# Side-chain swaps in a minibinder against an Oscillospiraceae RNA-binding protein

The target is an RNA-binding protein from Oscillospiraceae, or possibly a single domain of one. Its binding site comprises a short strand, the loops beside it and a neighboring helical stretch. Nothing here rests on binding measurements: all structures and effects are predicted.

Target sequence: MELKGVVAKSAAGHDKDSFYLVVRDDGEFCYIADGRRRKLEKPKRKNKKHLKPTKTVVDVSSVKTDKQLRGILKAFNNSSEED

Starting binder, 94 residues: NPLPDENTPPFLFIYVFRIPRSEYDNRGDKPEKVHVKVTDLATGRVQEMDVPVDYEIEPDEVTIIIRVVFRVSGGFRVEMIDALGQKVVVEHRQ

The binder's first strand pairs with the target through backbone hydrogen bonds, from binder L12 to target K55 and V57, and from binder I14 to target V57 and D59. Farther along, it approaches target S62, Q68 and I72. Every swap is in the binder, and each variant is compared with its parent, the best design up to that point.

## The paired strands at target K55 to D59

Does L12F + F13A bring about stronger predicted binding than the starting design?

No, predicted binding weakens greatly, and no reliable complex emerges. In the parent, binder L12 rests against target T56, while binder F13 covers target V57 and D59. Alanine would leave that surface largely uncovered, and a rigid ring at position 12 might crowd the strand pair. Either swap could be responsible, and the variant is dropped.

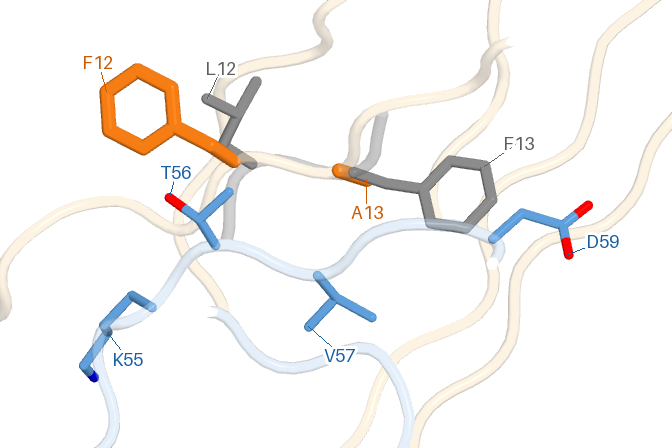
L12F + F13A beside target K55, T56, V57 and D59, with old side chains in gray, new ones in orange and target residues in blue. Each close-up shows one of several predicted models, with close polar atoms joined by dashes; some don't hold up in repeat predictions, and the text doesn't count them.

What verdict describes the predicted effect of F13L + F76L on binding?

Decline, and a steep one, again without a trustworthy bound arrangement. Binder F13, on the first strand, and F76, on the sixth, both lie against target V57. Leucine keeps their hydrophobic character but lacks the broad, flat ring, so shape probably matters here, for the interface or for the binder's own fold. Both variants so far remove F13, which makes it a suspect, though neither changes it alone. The parent stays.

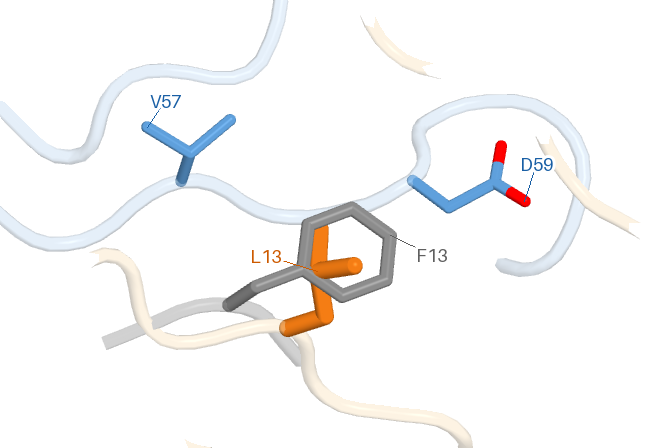
F13L with target V57 and D59.

Is L12H expected to improve, impair or maintain binding?

It likely maintains it. Histidine preserves the backbone hydrogen bonds to target K55 and V57 and touches target T56 as leucine does. Those bonds need no particular side chain, which may explain why a polar ring can stand in for leucine. With no gain, the swap is not kept.

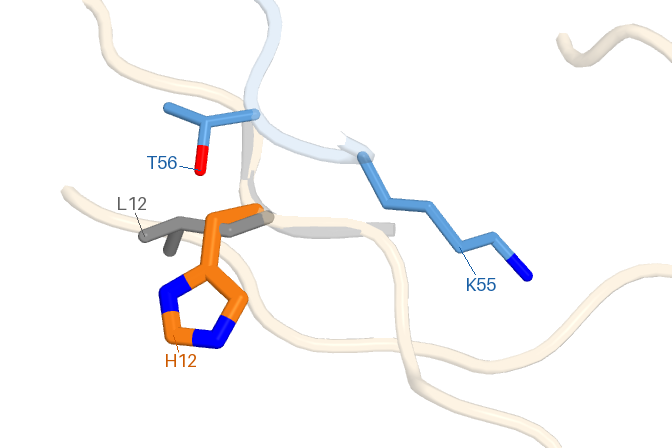
L12H next to target K55 and T56.

Is L12M + I14T a predicted upgrade?

No, a downgrade. The backbone pairing survives at both positions, but the side-chain packing goes. Binder M12 no longer lies against target T56, and T14 gives up the contacts isoleucine makes with target T56 and V58. The hydrogen bond from binder P9 to target K55 also disappears. Threonine is smaller and more polar than isoleucine, so a loss of hydrophobic cover is a plausible cause, although the two swaps cannot be separated. Neither is retained.

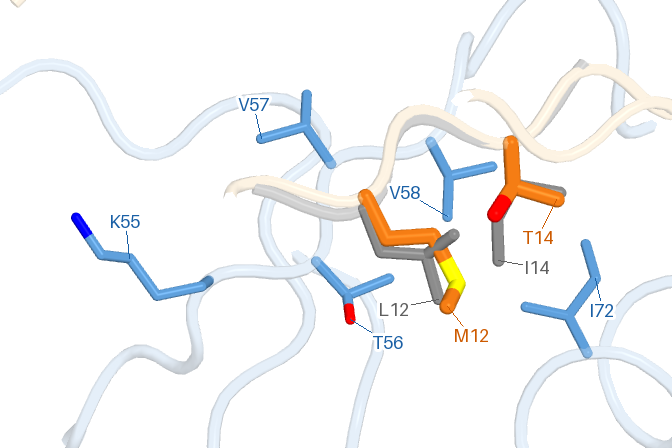
L12M + I14T among target K55, T56, V57, V58 and I72.

## The binder's N-terminal loop and first strand

In which direction is T8A predicted to shift affinity?

Neither; affinity is likely about unchanged. Binder T8 sits in the loop before the first strand and only grazes target K55, and alanine makes no lasting contact at all. So marginal a touch apparently contributes little, and T8 remains.

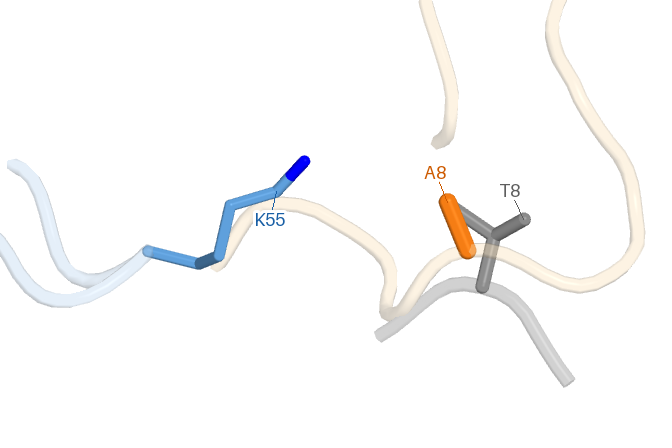
T8A near target K55.

Does F11N + L12H give stronger predicted binding than the parent?

No, it is predicted to weaken. Binder F11 lies across target K55 and V57, whereas asparagine only brushes K55. Binder V90 also loses touch with target D59. H12 keeps the usual contacts of its position and is neutral by itself, so F11N is the likelier cause. A small amide is a poor substitute for a ring against valine and the hydrocarbon stem of lysine. The variant is set aside.

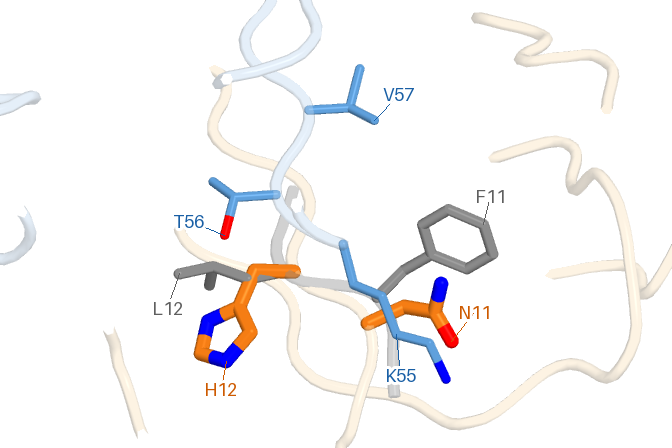
F11N + L12H with target K55, T56 and V57.

What is the computed consequence of L12T + F17I for binding?

Improvement. Binder T12 has the same backbone bonds to target K55 and V57 as leucine, and the same contact with T56. Binder I17, like the phenylalanine before it, only skims target Q68. The contacts therefore do not explain the gain. Both new residues are β-branched and suit strands, so they may steady the binder's pairing edge, but this variant cannot apportion the credit. Both swaps enter the new parent.

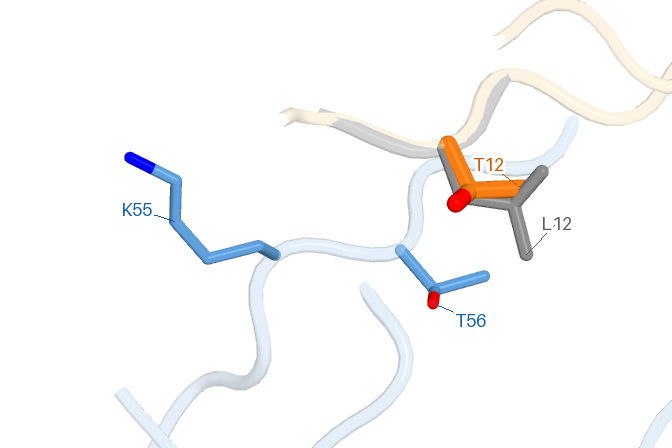
L12T beside target K55 and T56.

Should L3E be expected to improve, impair or maintain binding?

It likely maintains it. Position 3 lies in the binder's N-terminal loop, and neither leucine nor glutamate has a persistent contact with the target. The added charge seems to have no partner, and the parent keeps L3.

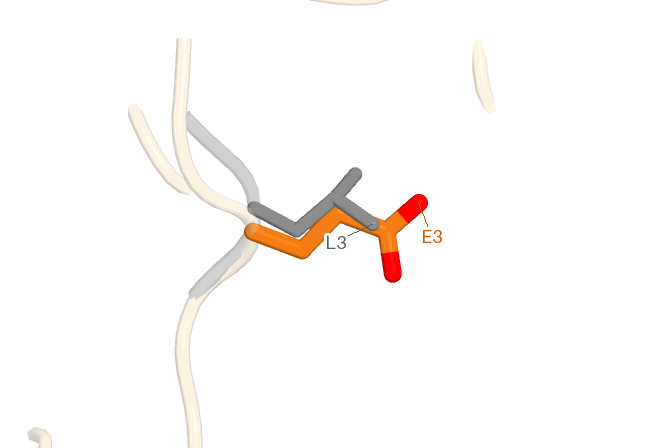
L3E, with no target residue close enough to be drawn.

Is F11H an upgrade in predicted binding?

No, a downgrade. Histidine at the start of the binder's first strand still lies against target K55 but loses V57. It is smaller and more polar than phenylalanine, and together with the asparagine result this suggests that the position needs a sizeable hydrophobic surface. A ring alone appears insufficient, and F11 stays.

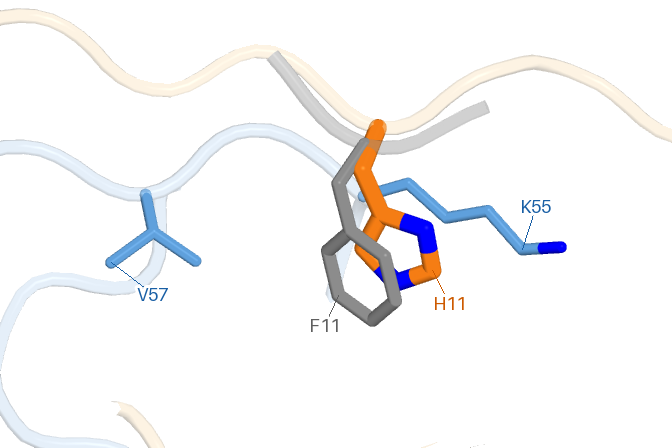
F11H facing target K55 and V57.

## The patch around target D59, S62 and Q68

Which way is R18T predicted to move affinity?

Upward; affinity likely rises. Binder R18 leans against Q68 in the target's helix, whereas threonine forms a hydrogen bond with it. New packing appears nearby as well: binder I14 meets target I72, and binder V16 meets target S62 and V63. A short hydroxyl side chain suits the glutamine amide, and removing the long arginine may let the strand settle closer. R18T is carried forward.

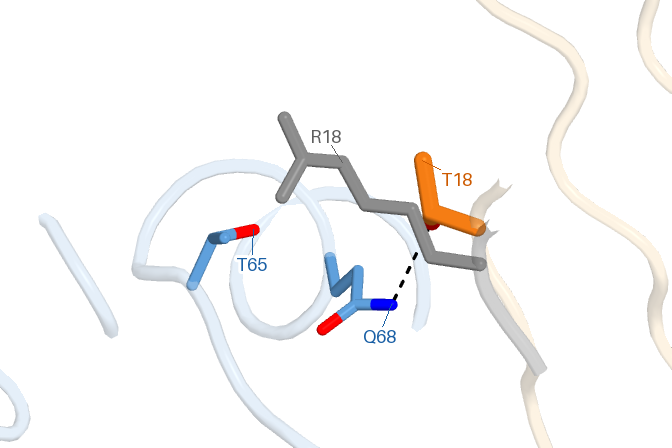
R18T near target T65 and Q68.

Does Y15R bring about stronger predicted binding than the parent?

Yes, stronger binding is predicted. Binder Y15 lies against target D59 and S62. Arginine keeps both contacts and adds a salt bridge to D59, giving that negative charge a partner which tyrosine cannot supply. The binder's R93 also gains a backbone hydrogen bond to target E2.

Some packing is lost, between binder I14 and target V58 and I72, and between binder V16 and target S62. The new polar interactions presumably outweigh it, and Y15R joins the parent.

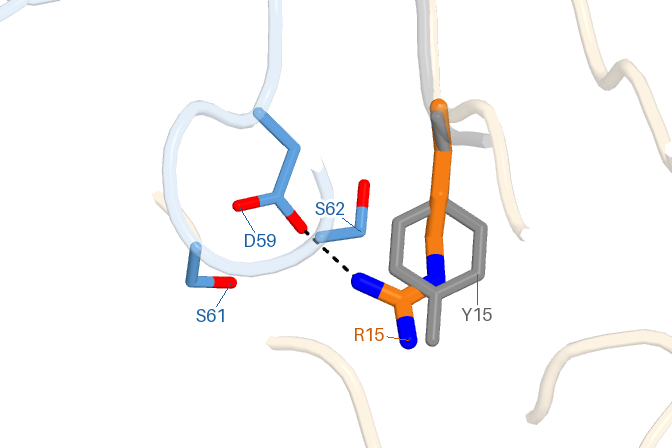
Y15R with target D59, S61 and S62.

## The edge facing target K55 and T56

What verdict sums up the predicted effect of T12L on binding?

None, or close to it. In the current parent, binder T12 has its backbone bonds to target K55 and V57 but no longer packs against T56. Leucine restores that contact to no clear benefit, so T12 stays.

This reversal also suggests that F17I supplies the gain in L12T + F17I. The inference is tentative, because positions 15 and 18 have changed in between.

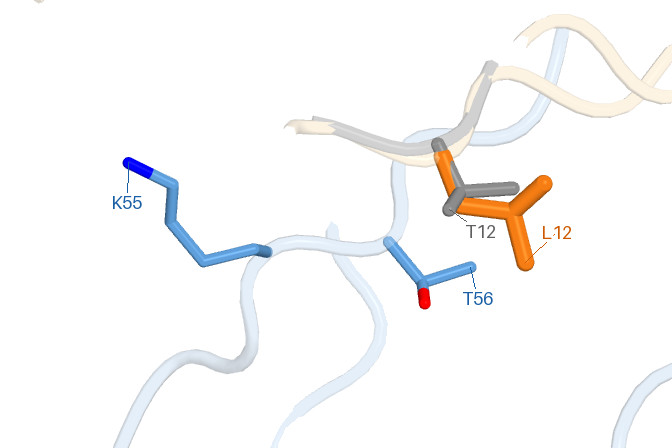
T12L alongside target K55 and T56.

Is P10K likely to improve, impair or maintain binding?

It is predicted to maintain it. Proline and lysine at this binder loop position both make only glancing contact with target K55. Binder P9 loses its hydrogen bond to K55, and binder F11 slips off target V57, yet the outcome hardly moves. The contacts leave this unexplained, and they caution against attributing the value of F11 to its V57 contact alone. The swap is not adopted.

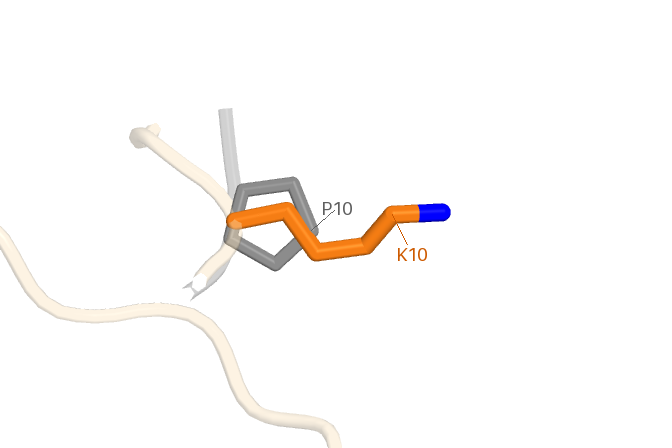
P10K, with no target residue near enough to appear.

## The binder residues over target D59

Is R15P + V90R a predicted upgrade?

No, a severe downgrade. Proline at binder position 15 loses the salt bridge and scarcely reaches target D59 or S62. On the binder's seventh strand, R90 keeps valine's contact with D59 and adds a salt bridge to it, along with a hydrogen bond to target S61. The bond from binder R93 to target E2 disappears.

Proline lacks a backbone NH and fits poorly within a strand, so it probably disturbs the pairing edge more than the relocated salt bridge can offset. V90R is not tested alone, however, and its own effect remains unknown. Both swaps are discarded.

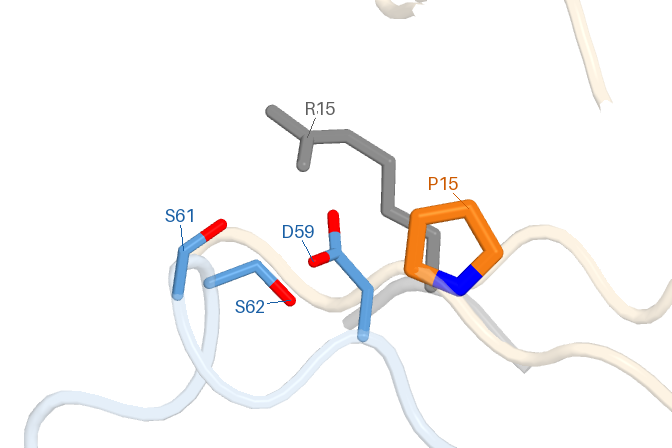
R15P beside target D59, S61 and S62.

In which direction is V90A expected to shift affinity?

Neither; it likely stays about level. Alanine at binder position 90 has no steady contact with target D59. Binder R15 also packs less against D59, though its salt bridge persists. Hydrophobic contact with this charged residue seems to count for less than the charge pairing. The parent keeps V90.

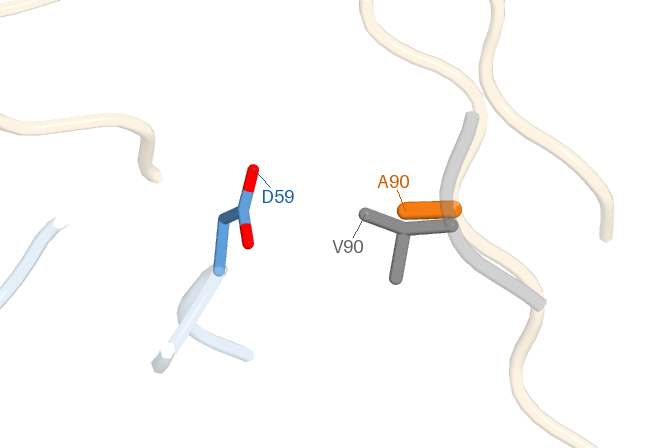
V90A near target D59.

## The two ends of the binder's first strand

Does T18S yield stronger predicted binding than the parent?

No; predicted binding roughly matches it. Serine, like threonine, both hydrogen-bonds to target Q68 and rests against it, and binder V16 gains a contact with Q68 too. The shared hydroxyl and small size appear to be what matter, with threonine's methyl group dispensable. T18 remains.

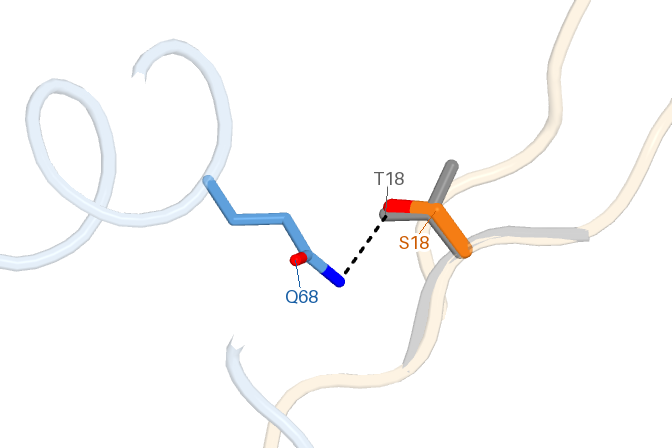
T18S facing target Q68.

What change in binding is predicted for F11W?

None to speak of. Tryptophan at binder position 11 spans target K55 and V57 just as phenylalanine does. This fits a preference for a large, mostly hydrophobic ring, which asparagine and histidine do not provide. The extra bulk brings no evident benefit, so F11 is retained.

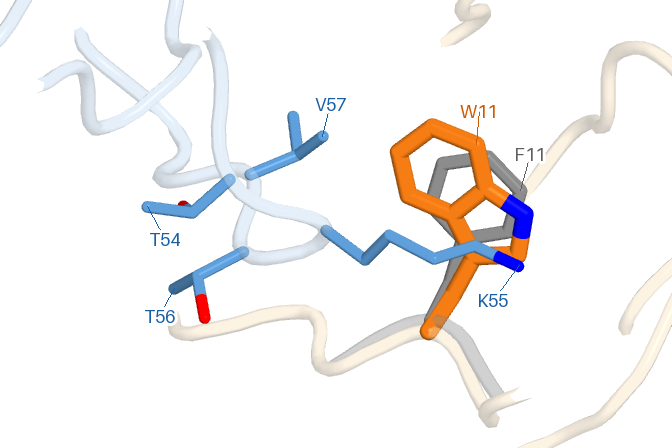
F11W with target T54, K55, T56 and V57.

## The resulting design

The best design carries L12T + Y15R + F17I + R18T. It is predicted to bind far better than the starting design, and its interface is modelled with confidence.

Final binder sequence: NPLPDENTPPFTFIRVITIPRSEYDNRGDKPEKVHVKVTDLATGRVQEMDVPVDYEIEPDEVTIIIRVVFRVSGGFRVEMIDALGQKVVVEHRQ

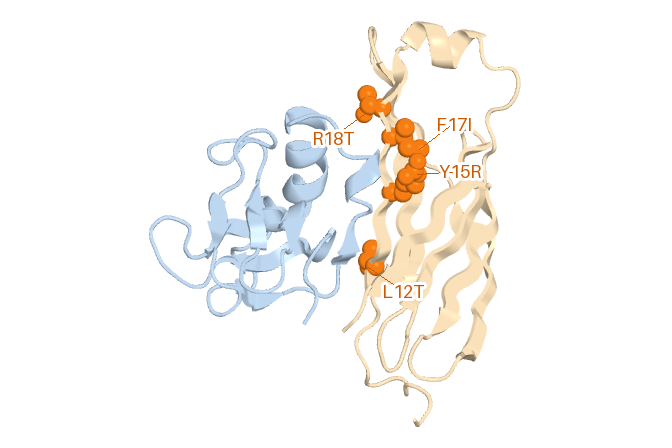
The whole final complex, with the target in pale blue, the binder in pale orange and the side chains that differ from the start as orange spheres.

## What this target wants from a binder

The predictions favor a regular binder strand whose positions 12 and 14 pair with the backbone of target K55, V57 and D59. Position 12 accepts leucine, threonine or histidine. Position 11 does best with phenylalanine or tryptophan over target K55 and V57. Keeping binder F13 and F76 against target V57, and I14 against target T56, also looks prudent, although the evidence comes only from paired swaps.

Toward the target's helix, the predictions favor arginine at binder position 15 to pair with target D59, and threonine or serine at 18 to hydrogen-bond with target Q68. Isoleucine at 17 probably helps, despite making little contact. Binder V16 against target S62 and I72, binder H92 against target V57, and the salt bridges from binder E58 and E61 to target K67 are part of the modelled interface but remain untested.

The swaps tried at binder positions 3, 8 and 10, and alanine at 90, make little predicted difference. The changes to avoid are smaller polar residues at 11, thinning the hydrophobic side chains along the paired strands and, most likely, proline within the binder's first strand.